# Side-chain replacements in a minibinder against a polyketide cyclase

The target is a polyketide cyclase from Planctomycetia. The site is a largely hydrophobic helical stretch and a neighboring strand-and-loop segment. Nothing here has been assayed: all structures and effects on binding come from a model.

Target sequence: MKYTVSILIDLPRAEMVELFDNPDNLPCWQRGLQSMQLISGKAGQPGARSRLVFQMGKRRIEMIETITKRNLPAEFDGTYEAAGVFNVVHNRFIAVSASQTRWESDVEFRFSGLFMRFIGLVMKSAFPKQSLQYMQDFKAFAEQGVDVRSL

Starting binder, 94 residues: MTKEDFIEAGKDFYFNGPDPESFAAYLYEFYKFAYEELGRRAKTDPEAARKLDTFYDGKAQIYNPDNPNGTVTINGKTYTKQDAIIVLIIIAYD

Structure prediction before any mutation:
């Protein structure tokens, strides 16, 4: 399953990317993030692997993030692996003006096992909406200082 | 029931985890709906007609009285009868 999501952020690209790249900001805009722990590699660099834990309603999800490309301020790529799910994300940041940045993400999900393949079918519209929600929460954080933990 | 009703009900199994009996009953109902809907689409859509042929062949293997505990072959892959129901739903809407 593949899709693209995008959002416009009313900040210069350098300022937007500085906020995006700071791991201390992640709980402010990634709803449900419980922990992030570096497993191997150098934090924020290609090849770095981290264990992420999310609480999504009643479901606790553990995933392994691998950073696959760091070409900031233009690009930042990663993969995310959980039981039966492999997710590839390519992030691009486009300075559309001196004061506005477009954040685009190309997203791919690969499901393994019949249950998760079925879930991929029924959740087909929900995954892009969730990706866009993370972008909207980042926009609110970056532009207004909104912290999703305080909502 | 509509396709959207089945899709929405299916999301609950992701968030709450599948109770095996409830999930099997849900899949059987969705499978029946998918076969009927695919039959209607096949009247005007050649791709749906090919999917219907595959679905029918799988259905015939699932309910074969001469092979009550056998496996089902769909597109060259072998499944349990229970898993074949999931595969046929996916084929109908993929």
């Amino acid at each position: 399953m593949k899709y693209t999501v995008s959002i416009l952020i009313d900040l210069p690209r350098a300022e937007m990317v500085e906020l995006f790249d700071n791991p201390d900001n992640l709980p402010c805009w990634q709803r449900g993030l419980q922990s992030m722990q570096l497993i191997s590699g150098k934090a924020g660099q290609p090849g770095a692997r981290s264990r992420l834990v999310f609480q999504m309603g009643k479901r606790r999800i553990e995933m392994i993030e691998t950073i696959t490309k760091r070409n900031l301020p233009a690009e930042f790529d990663g993969t995310y692996e959980a039981a039966g799910v492999f997710n590839v994300v390519h992030n691009r940041f486009i300075a559309v003006s001196a004061s506005q940045t477009r954040w685009e993400s190309d997203v791919e999900f690969r499901f393994s096992g019949l249950f998760m393949r079925f879930i991929g079918l029924v959740m087909k519209s929900a995954f892009p909406k969730q990706s866009l929600q993370y972008m909207q929460d980042f926009k609110a954080f970056a532009e207004q200082g909104v912290d999703v933990r305080s909502l | 029931m509509t396709k959207e009703d089945f899709i929405e009900a299916g999301k609950d199994f992701y968030f709450n985890g599948p109770d095996p009996e409830s999930f099997a009953a849900y899949l059987y109902e969705f499978y029946k709906f998918a076969y009927e809907e695919l039959g209607r689409r096949a009247k005007t859509d050649p791709e749906a007609a090919r999917k219907l042929d595959t679905f029918y062949d799988g259905k015939a293997q699932i309910y074969n009285p001469d092979n009550p505990n056998g496996t089902v072959t769909i597109n060259g892959k072998t499944y349990t009868k229970q898993d074949a129901i999931i595969v046929l739903i996916i084929i109908a809407y993929d």

Binder helices 2 and 4 surround target F118, while helix 1 lies against target R59, I119, V122 and M123. Each mutant is built on, and compared with, the best design so far, called the template.

## The ends of the helix 4 contact

Were the binder to take on D83E + Y93I, the predicted result would be a loss of binding. In the template, binder D83 meets target L114, and binder Y93 meets target L121. The longer acid or the missing ring could spoil these contacts, but the mutant has no reliable pose to show which.

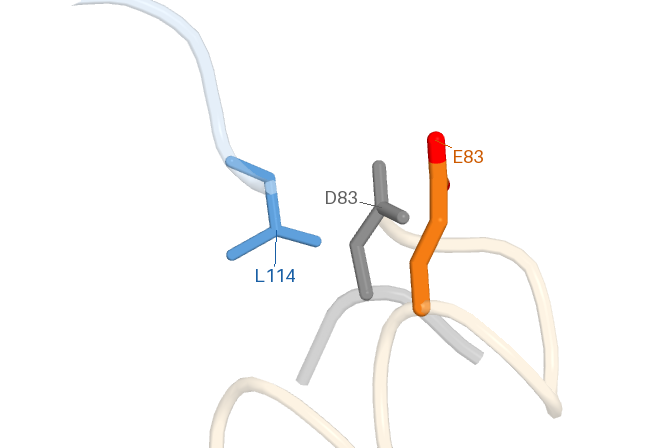
Binder D83E beside target L114, with the old side chain gray, the new one orange and target residues blue. In every panel, a dashed line is a polar contact in that particular model; the discussion ignores those that don't recur across predictions.

## Helix 1 and the surroundings of target F118

The binder with Y14N + L27M is predicted to fall far short of the template and cannot be placed with confidence. Binder Y14, in helix 1, lies against target R59, I119 and M123 and makes a backbone hydrogen bond to R59. A small amide probably cannot cover that surface, though replacing binder L27 in helix 2, against target F118, may also matter.

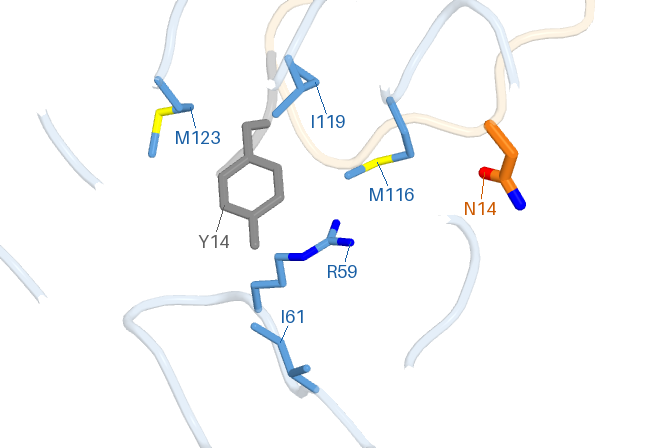
Binder Y14N, laid onto the template's pose, with target R59, I119 and M123.

Y14Q + I86Y in the binder is expected to lower affinity sharply. Glutamine is longer than asparagine but still lacks a ring, and tyrosine adds bulk in helix 4 where binder I86 meets target L114 and F118. No dependable complex emerges.

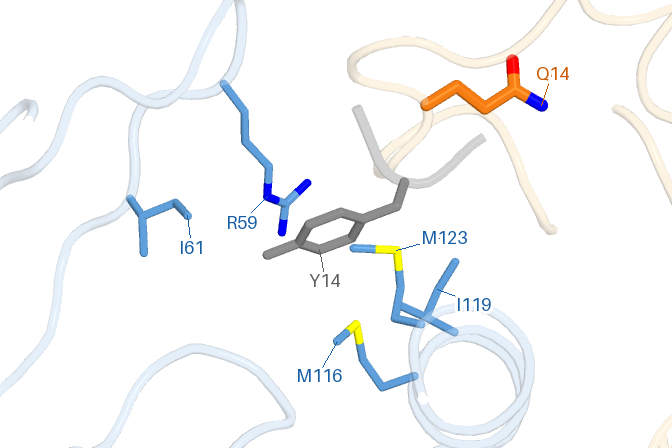
Binder Y14Q, laid onto the template's pose, near target R59, I119 and M123.

Introduce Y14Q + I89Y and the model again gives a steep decline in binding, with an uncertain pose. Binder I89, in helix 4, touches target F118, where tyrosine may crowd the fit. The recurring Y14Q is a suspect, but is not tested alone.

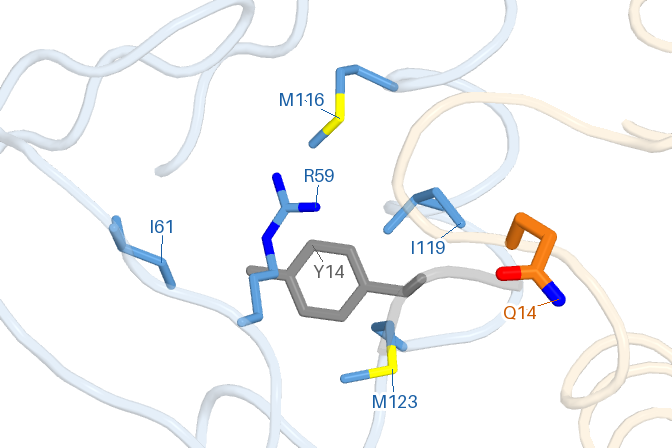
Y14Q from this binder mutant, overlaid on the template's pose beside target R59, M116 and I119.

Predicted affinity for the I7L + Y14H mutant drops steeply, and its placement is unresolved. Leucine reshapes the helix 1 contact between binder I7 and target V122. Histidine keeps a ring at binder position 14, but perhaps one too small and polar for this surface.

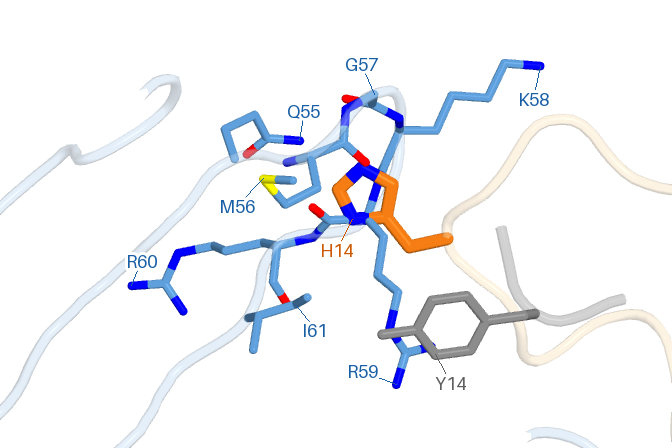
Binder Y14H, laid onto the template's pose, with target Q55 through I61.

Were the binder to carry P18A + F23M, a large loss of binding would be expected. Binder P18, in a loop, touches target F115, and binder F23, in helix 2, touches target F115 and F118. The mutant gives no trustworthy pose, possibly because it surrenders both loop rigidity and aromatic packing.

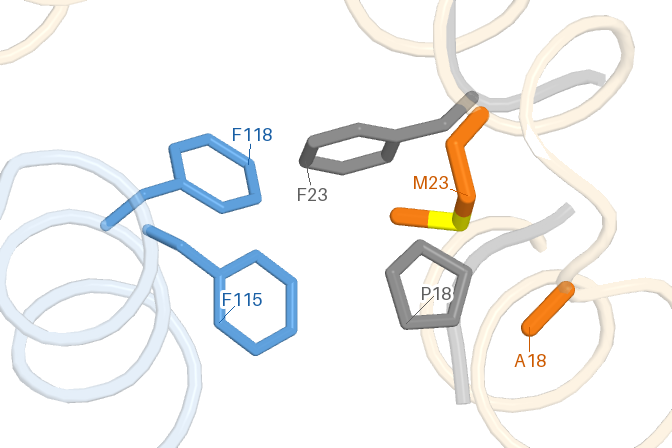
Binder F23M and P18A, laid onto the template's pose, with target F115 and F118.

The binder with I7Y + I86M is predicted to outbind the template. Binder Y7 keeps the contact with target V122 and extends to L121, while binder M86 retains target L114 and F118. Binder F15 gains target M56; binder Y14 adds a hydrogen bond to target R59 and trades target M123 for F115, which binder P18 leaves. The ring's reach and methionine's flexibility may both help. This mutant becomes the template.

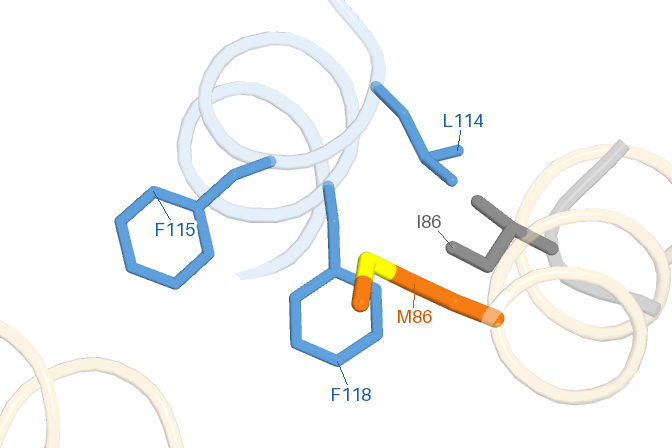
Binder I86M with target L114, F115 and F118.

## The surface around target L114 and R117

L27F + I90K in the binder is expected to weaken binding greatly, with no convincing complex. Binder L27 and I90 both touch target F118, and I90, in helix 4, also lies along target R117. Lysine there could repel the arginine, while phenylalanine could crowd F118.

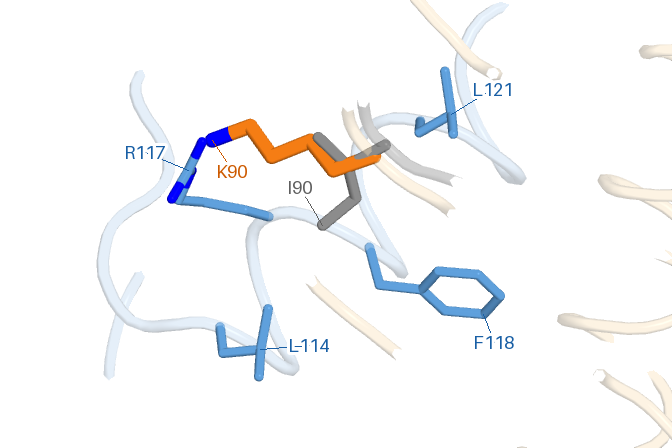
Binder I90K, laid onto the template's pose, with target L114, R117, F118 and L121.

Introduce K3L + V87A and modelled binding improves. Binder position 3, in helix 1, has no lasting target contact before or after. In helix 4, binder A87 only grazes target L114, which valine rested against, but binder Y79 now meets L114 and binder M86 reaches target F115. The smaller residue may let its neighbors settle closer. Less favorably, binder Y14 loses its added hydrogen bond and binder K77 approaches the like-charged target R117. Both replacements enter the template.

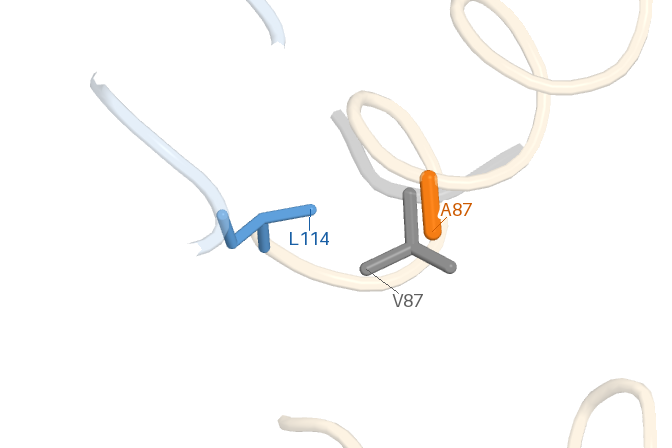
Binder V87A beside target L114.

## Along the target helix and its neighboring loop

Predicted affinity for the Y14E + F30M mutant falls sharply, and no pose is well supported. Binder Y14 now covers target R59, F115, M116 and I119; binder F30, in helix 2, meets target F118. Glutamate could in principle pair with the arginine, but losing both rings probably costs more.

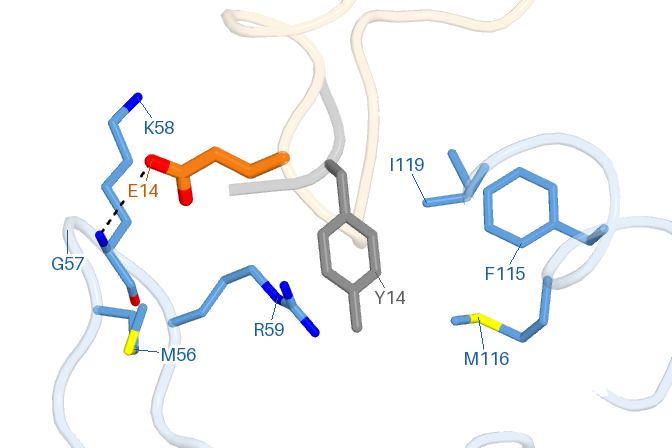
Binder Y14E with target R59, F115, M116 and I119.

Were the binder to adopt G10Y + I90M, the computed result would be much weaker binding. Binder G10, in helix 1, just brushes target V122 and may leave no room for a ring. Methionine replaces the branched binder I90 against target R117 and F118. Without a reliable pose, the cause stays open.

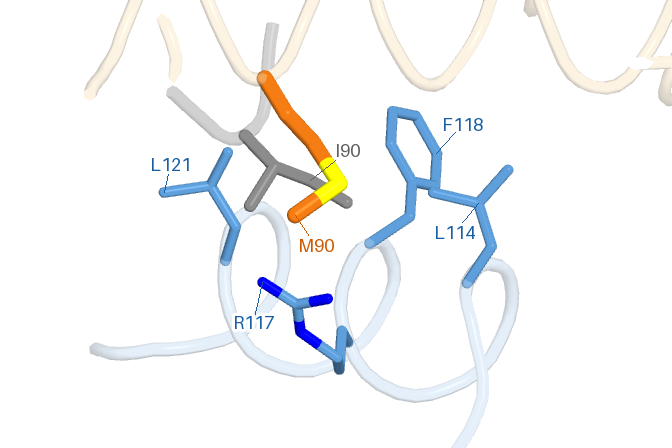
Binder I90M with target L114, R117, F118 and L121.

The binder with K11F + D83I is predicted to underperform the template. Binder F11, in helix 1, keeps lysine's contact with target M123 and adds A126, and binder I83 still meets target L114. Binder N16 gains a backbone hydrogen bond to target K58, but binder F15 loses its main-chain bond to target R59, and binder F23 leaves target F115. These losses may outweigh the gains, though the contacts give no clear answer.

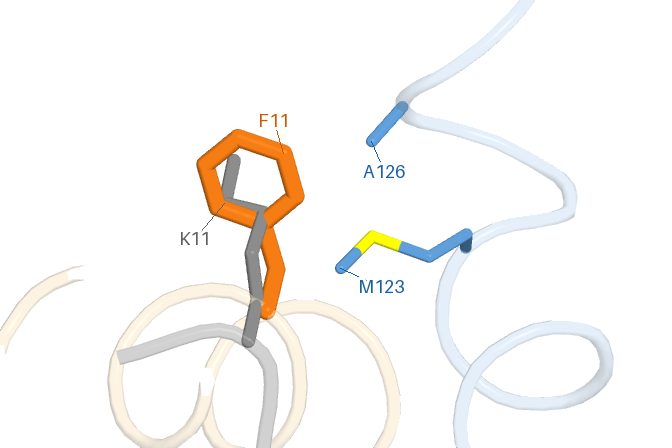
Binder K11F with target M123 and A126.

F15A + I90V in the binder is expected to reduce affinity substantially. Binder F15, in helix 1, lies against target M56, R59 and M123, with main-chain hydrogen bonds to target K58 and R59. Alanine holds none of these, and binder Y14 also loses target M116. Binder V90 retains target R117 and F118, making the missing ring the likelier cause.

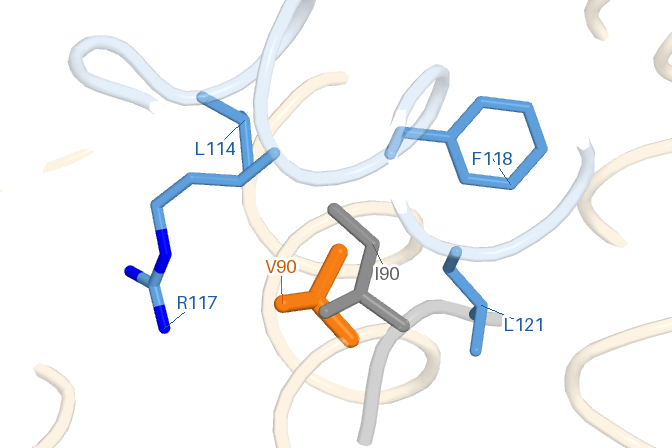
Binder I90V with target L114, R117, F118 and L121.

Introduce Y7N + L27F and predicted binding declines markedly. Binder N7 touches target M123 instead of L121 and V122, giving up the ring's hydrophobic cover. Binder F27 keeps target F118, but binder Y26 loses it, perhaps displaced by the added bulk. New contacts from binder Y14 to target M123 and binder F30 to target V122 apparently do not compensate.

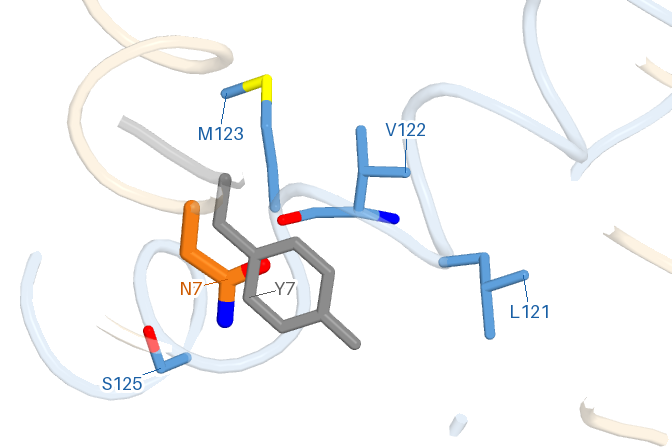
Binder Y7N with target L121, V122, M123 and S125.

Predicted affinity for the I89A + I90F mutant goes down steeply, and the model cannot settle on a complex. Both binder isoleucines touch target F118. Shrinking one and enlarging the other plausibly leaves a gap beside a clash.

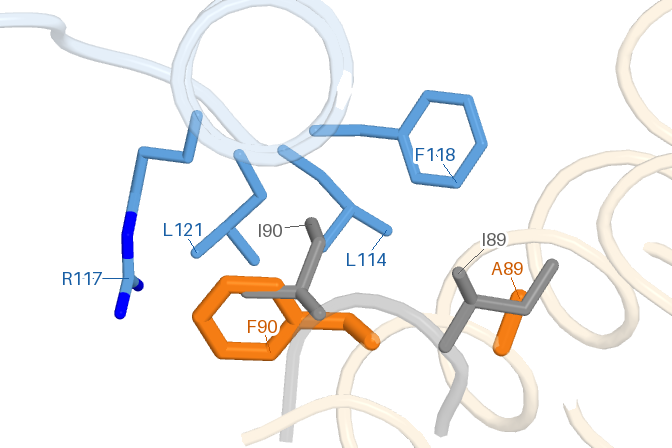
Binder I90F and I89A with target L114, R117, F118 and L121.

Were the binder to take on K11M + T54I, the predicted result would be stronger binding. Binder M11 keeps target M123 and adds V122 and A126, while binder K77 is no longer close to target R117. A flexible, uncharged chain seems to suit this patch. Binder position 54, in helix 3, makes no persistent target contact with either residue, although an indirect contribution is possible. Both replacements are kept.

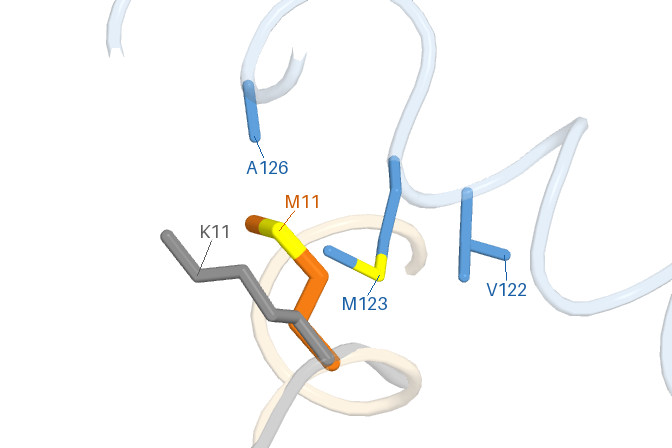
Binder K11M with target V122, M123 and A126.

## The resulting interface

The best design carries K3L + I7Y + K11M + T54I + I86M + V87A. It is predicted to bind far better than the starting binder, with a confidently modelled interface.

Final binder: MTLEDFYEAGMDFYFNGPDPESFAAYLYEFYKFAYEELGRRAKTDPEAARKLDIFYDGKAQIYNPDNPNGTVTINGKTYTKQDAIMALIIIAYD

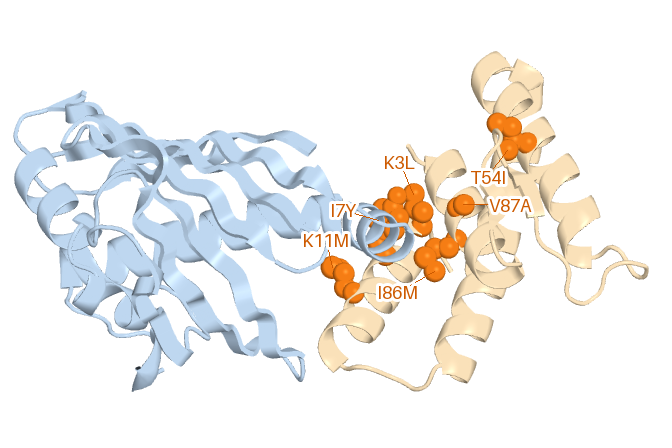
The final complex, with the target pale blue, the binder pale orange and side chains that differ from the start as orange spheres.

## What the target wants from a binder

The predictions favor a close-fitting hydrophobic surface around the target helix. Because every mutant carries two replacements, preferences at single positions are inferences.

Target F118 is central, enclosed by binder F23, Y26, L27, F30, M86, I89 and I90. Flexible methionine suits binder position 86, and a small residue suits 87, beside target L114. Binder Y79 and D83 also cover L114, and binder Y93 covers target L121.

On binder helix 1, the model favors tyrosine at 7 and methionine at 11 for target L121, V122, M123 and A126. It also favors keeping the rings of binder Y14 and F15, which bridge the target helix and the segment from M56 to R59 and make backbone hydrogen bonds there.

The predictions argue against small or charged substitutes for these rings, new aromatic bulk at binder positions 10, 27, 86, 89 or 90, and positive charge facing target R117. Added hydrophobic contact is not sufficient in itself, and appears to help when the neighboring packing and backbone bonds survive.